# Shaping a nanobody against an HSR domain-containing protein

The target is an HSR domain-containing protein from Eutheria: MFSIGQNKKISHEALLNHFKENKVEIANAITKPFPFLESLRDRSFITEDIYNKSQEAHRNLIPVEKVAYDVLCCLEKTFDRSLLQVLFSRVHLKEYPALIHSDKKLAPHKESRSHKNPPSTEARPACGRARQ

The starting nanobody, numbered sequentially like the target, is: QVQLVESGGGLVQAGGSLRLSCAASGFTDDVLEMGWYRQAPGKEREFVAAISVDDGSTYYADSVKGRFTISRDNAKNTVYLQMNSLKPEDTAVYYCAVHSLDLSRGPFVHVYWGQGTQVTVSS

All structures and binding changes here are computed predictions, unconfirmed by measurement.

## CDR3 and the flanking loops

Binder L101 rests against target F88, while binder S104 grazes target R113. Does L101M+S104N strengthen binding? No, predicted binding stays about the same, and the starting design remains the current lead. M101 keeps the F88 contact, suggesting that either hydrophobic side chain serves, and N104 has no steady partner.

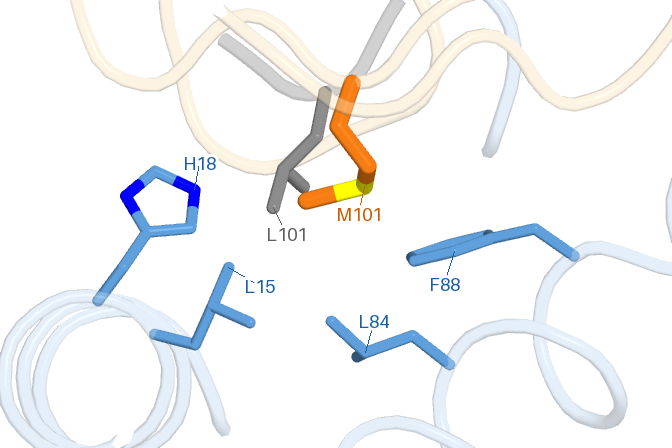
L101M is shown with the old side chain gray, the new one orange, and target L15, H18, L84 and F88 blue. Each close-up shows one of several predicted models, with close polar atoms joined by dashes; the text goes by what most predictions agree on, which may be fewer bonds.

Binder R105 lies against target H101 and hydrogen-bonds to it. Suppose R105S were introduced: what would happen? Little change is predicted, so it is not kept. Serine retains the hydrogen bond, and binder H110 now meets H101, perhaps replacing the lost packing.

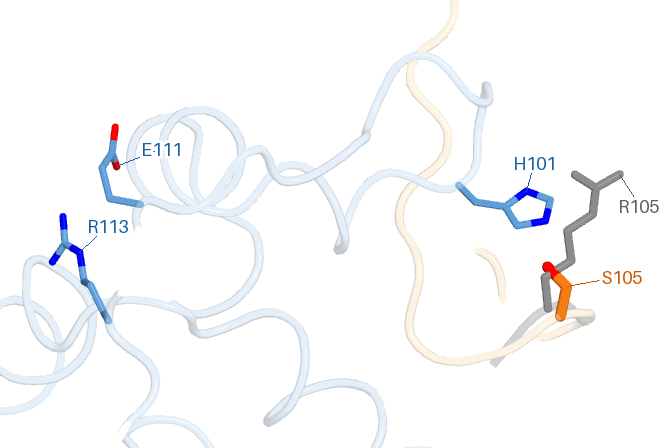
R105S is shown with target H101, E111 and R113.

Binder D29 touches target I10, and binder L103 touches target I10 and H18. Is D29Y+L103T an improvement or a regression? A predicted improvement, and it becomes the current lead. Both positions keep their partners, while a shifted pose puts binder H110 against target H101 in place of binder R105. These contacts do not clearly explain the gain.

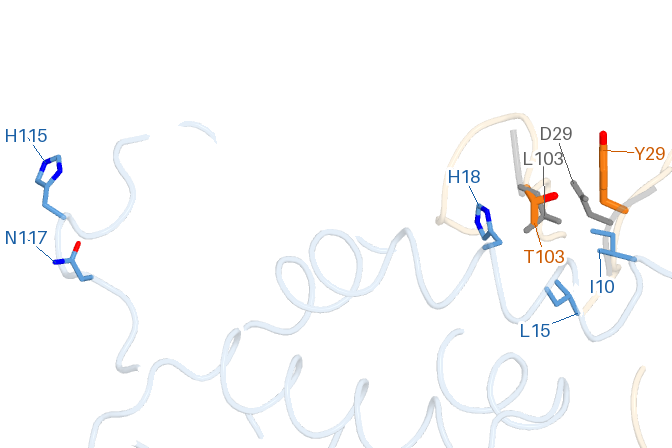
D29Y+L103T is shown with target I10, L15 and H18.

Binder Y59, in CDR2, only brushes target R90. Would you call Y59L a gain or a loss? Seemingly a loss, by the prediction. Leucine packs against R90 and binder E33 forms a salt bridge with it, but contacts with target Q85 and L93 disappear, which may outweigh those additions.

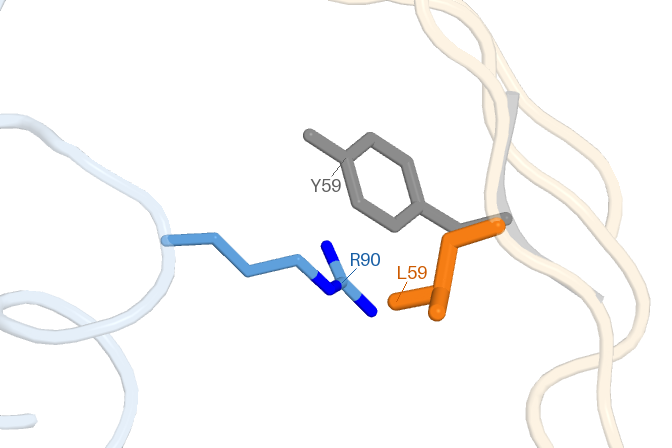
Y59L is shown with target R90, the old binder overlaid on the new pose.

Binder P107 meets target N22 and E25. Binder V109 contacts target F88, L93 and I100, and forms backbone hydrogen bonds with target L99 and H101. Does P107L+V109P strengthen binding? No, modelled binding gets weaker. L107 reaches target L15, H18, F19 and L84, but P109 loses the bond to L99. Proline has no backbone NH to donate, making it the likelier cause.

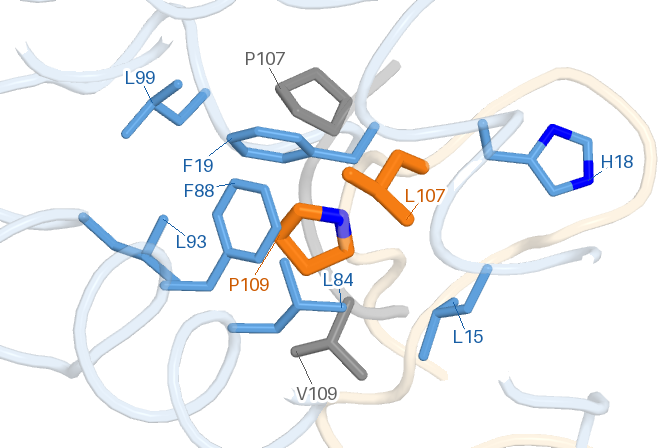
P107L+V109P is shown with target L15, F19, F88, L93 and L99.

Binder L32, in CDR1, sits against target Q85 and F88, and binder Y59 skims target R90. What would happen with L32T+Y59G? Binding is predicted to weaken greatly. No reliable pose emerges, so lost hydrophobic surface is only a possible explanation.

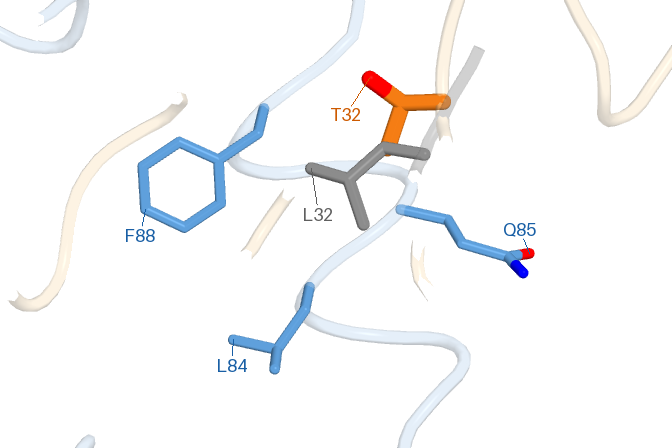
L32T is shown with target L84, Q85 and F88.

In the current lead, binder R105 only grazes target H101. Is R105S an improvement or a regression here? A predicted regression. Serine brushes target H18, and binder L32 and S52 lose contact with target Q85. Since this substitution was neutral earlier, its effect probably depends on the surrounding sequence and pose.

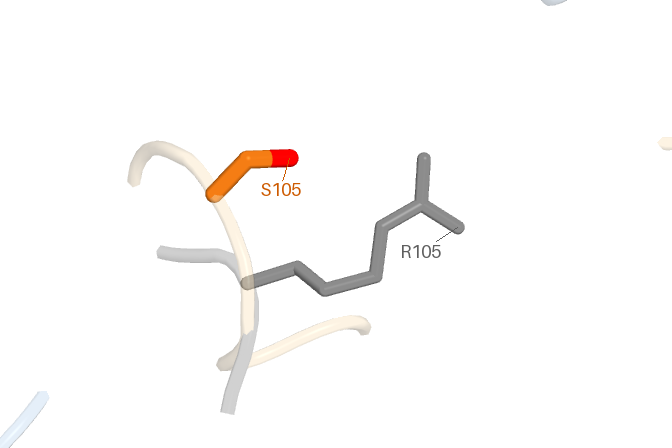
R105S is shown with the old binder overlaid on the new pose and no target residue near enough to draw.

## The target's helices around H18 and F88

Binder P107 still rests on target N22 and E25. Is P107F a gain or a loss, in your view? A predicted gain, and it joins the current lead. Phenylalanine contacts target L15, H18, F19, N22, I26, L84 and F88. Its ring likely fills a largely hydrophobic pocket between helices, outweighing lost packing against target I10 and Q85.

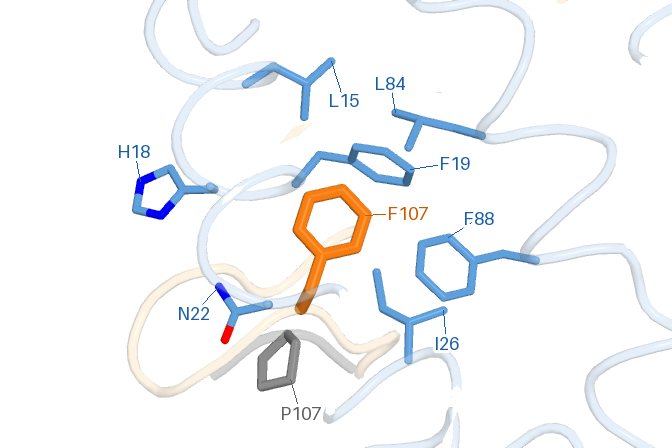
P107F is shown with target L15, H18, F19, N22, I26, L84 and F88.

Binder T103 touches target H18, and binder F108 touches target L99, I100 and H101. Binder V109 sits against target F88 and L93 while making its backbone bonds. Does T103V+F108L+V109F strengthen binding? No, predicted binding is far weaker, with no dependable pose. A ring at 109 might crowd the site, but the substitutions cannot be separated here.

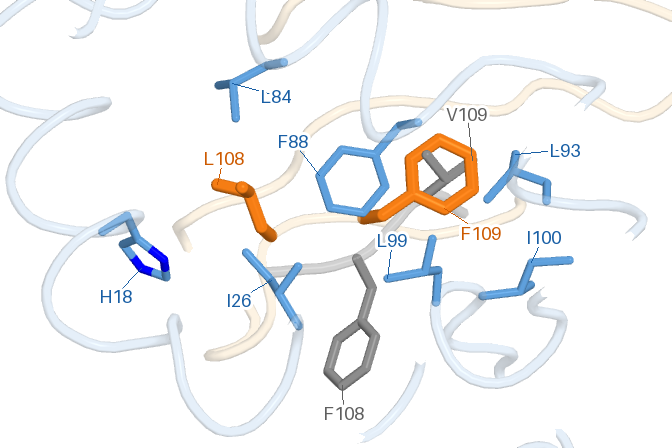
F108L+V109F is shown with target F88, L93, L99 and I100.

Binder T28 grazes target K8, binder L32 meets target L84 and F88, and binder F107 occupies the pocket. Suppose T28S+L32M+F107P were introduced: what would follow? Binding would be expected to weaken. S28 skims target K8, K9 and I10, and M32 adds target Q85, but P107 packs only against target N22. The emptied pocket is the probable cost.

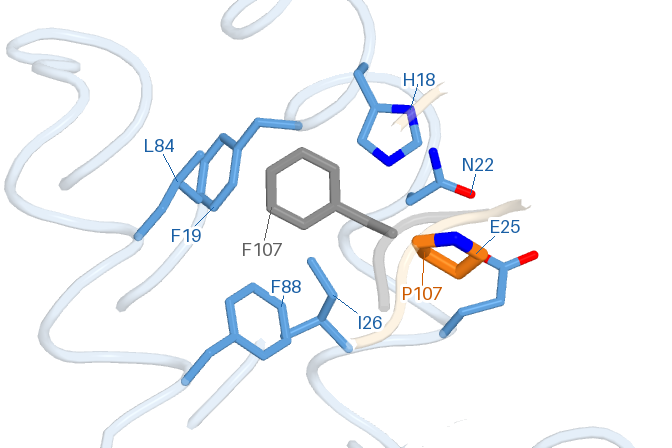
F107P is shown with target H18, F19, N22, I26 and F88.

Binder Y29 brushes target K8, binder L101 rests on target F88, and binder G106 skims target N22 and E25. Is Y29L+L101V+G106L an improvement or a regression? A large predicted regression. All three new side chains make only glancing contacts, and V101 no longer reaches F88. The shorter side chain may be responsible, as may the loss of glycine's flexibility.

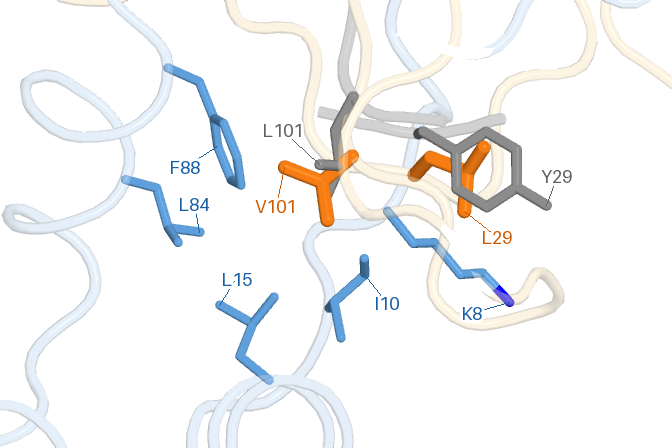
Y29L+L101V is shown with target K8, I10, L15, L84 and F88.

Binder T103 lies against target H18. Would you judge T103R a gain or a loss? A large loss, as modelled. Arginine keeps H18 and adds target I10 as the pose shifts, so the contacts do not explain it. Its length and charge may suit this spot poorly.

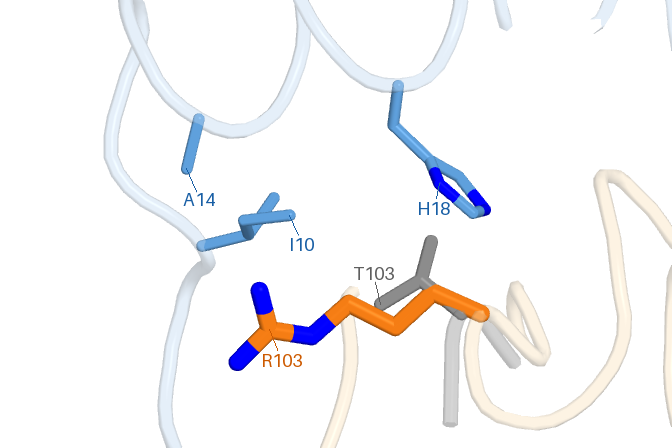
T103R is shown with target I10, A14 and H18, the old binder overlaid on the new pose.

## Around target R90 and L93

Binder Y29 and E33 lightly touch target K8 and R90, respectively, and binder D55 has no steady partner. Does Y29D+E33Q+D55G strengthen binding? Yes, it is predicted to, and it becomes the current lead. D29 and Q33 make only light contacts, and G55 no steady one. Binder Y59 settles against R90 while binder S52 loses its bond to target Q85, leaving the reason unclear.

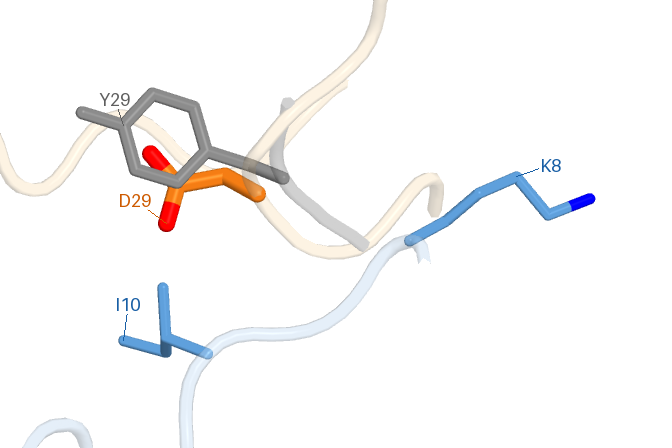
Y29D is shown with target K8 and I10.

Binder A50, in CDR2, has no steady contact, and binder H99, in CDR3, grazes target L93. What would A50L+H99Y do? Binding is predicted to improve, and both substitutions are carried forward. L50 packs against target R90 and Y99 against L93, while binder Q33, F47 and S57 gain contacts with target F88, E111 and N117, respectively. The larger side chains plausibly fill gaps, though neither can take sole credit.

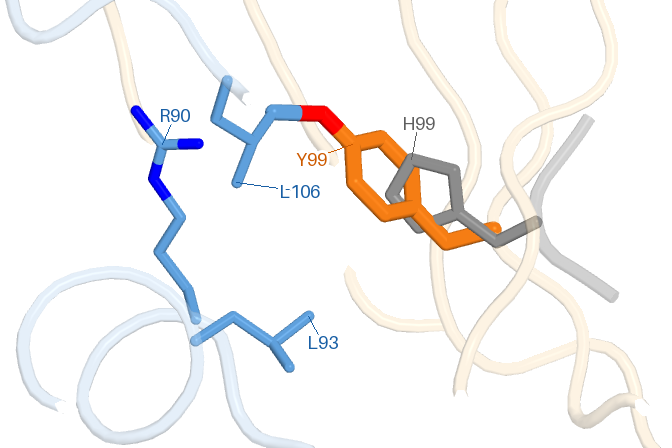
H99Y is shown with target R90, L93 and L106.

## Along CDR3 and its neighbors

Binder F108 contacts target E25, L99 and H101, and binder V111 brushes target I100 and S102. Is F108L+V111L an improvement or a regression? Neither: it is predicted to perform on par, and the current lead stands. L108 keeps the same partners, suggesting that a ring is unnecessary there, while L111 has no steady contact.

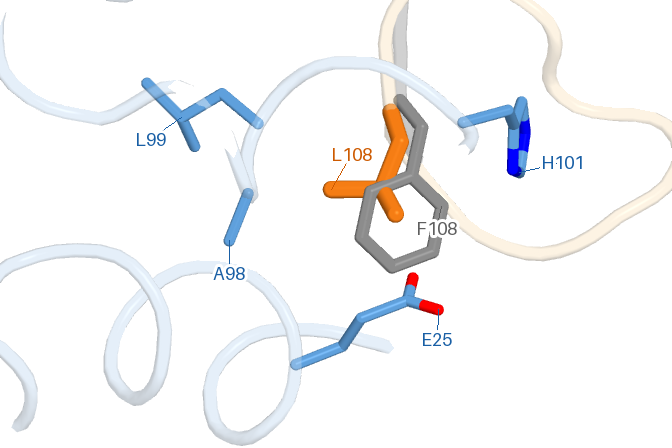
F108L is shown with target E25, A98, L99 and H101.

Binder F107 sits in the pocket between target F19 and F88. Is F107P on its own a gain or a loss? A large predicted loss. Proline packs only against target N22 and E25, and new contacts by binder G106 and H110 apparently cannot compensate. This isolated reversal supports the value of filling the pocket.

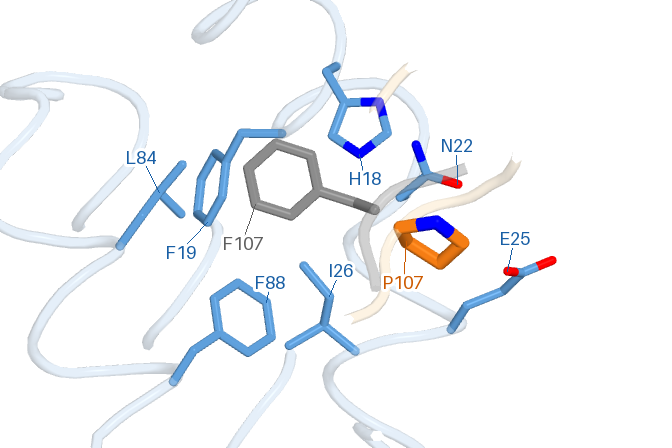
F107P is shown with target F19, N22, E25, L84 and F88.

Binder L50 meets target R90, binder Y99 meets target L93, and binder V109 meets target F88, L93 and I100. Does L50D+Y99V+V109M strengthen binding? No, computed binding is far weaker. D50 and V99 merely graze their partners, and M109 keeps its backbone bonds but packs only against F88. Lost hydrophobic cover around L93 is a likely cause, and aspartate gains no salt bridge with R90.

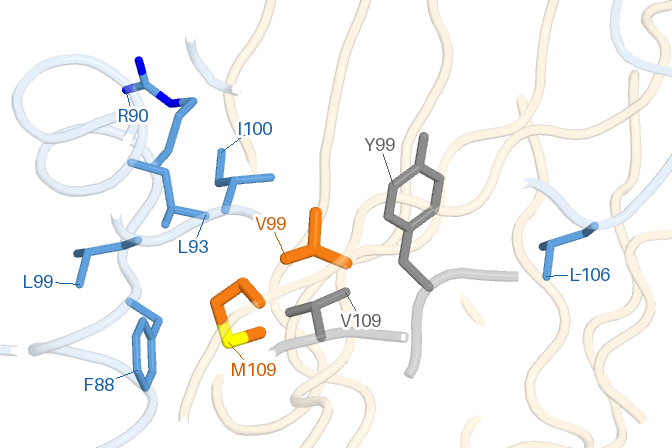
Y99V+V109M is shown with target F88, R90, L93 and I100.

Binder V31 skims target Q85, binder D54 rests against it, and binder Y99 covers target L93. Suppose V31L+D54V+Y99K were introduced: what would happen? Binding would be expected to weaken greatly. L31 remains peripheral and V54 keeps Q85, but K99 hardly reaches L93, and contacts with target L106, E111 and N117 vanish. The previous variant shares these losses, which points to removing Y99 without proving it.

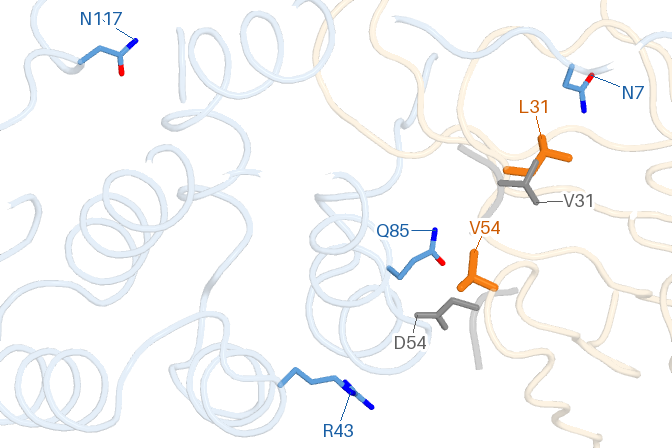
V31L+D54V is shown with target N7, R43, Q85 and N117.

## The whole interface

The best design carries E33Q+A50L+D55G+H99Y+L103T+P107F and is predicted to bind far better than the start: QVQLVESGGGLVQAGGSLRLSCAASGFTDDVLQMGWYRQAPGKEREFVALISVDGGSTYYADSVKGRFTISRDNAKNTVYLQMNSLKPEDTAVYYCAVYSLDTSRGFFVHVYWGQGTQVTVSS

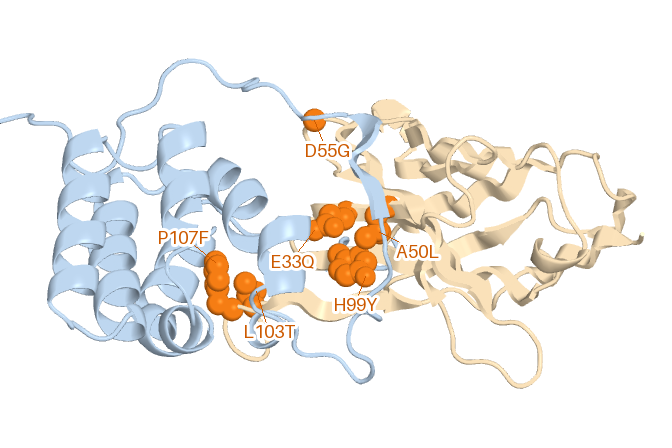
The final complex is shown with the target pale blue, the binder pale orange, and side chains that differ from the start as orange spheres.

The predictions most clearly favor a large hydrophobic ring at binder 107, in the pocket lined by target L15, F19, I26, L84 and F88. Nearby, they favor leucine-sized side chains at binder 32 and 101, and valine at 109, with its backbone free to pair with target L99 and H101. Binder 108 accepts phenylalanine or leucine. Binder L50 and Y99 are favored as a pair, covering target R90 and L93.

The predictions argue against proline at binder 107, arginine at 103 and leucine at 59. Less certainly, because these came with other substitutions, they also disfavor proline or bulkier residues at 109, shorter ones at 32 and 101, and small or charged replacements for L50 and Y99.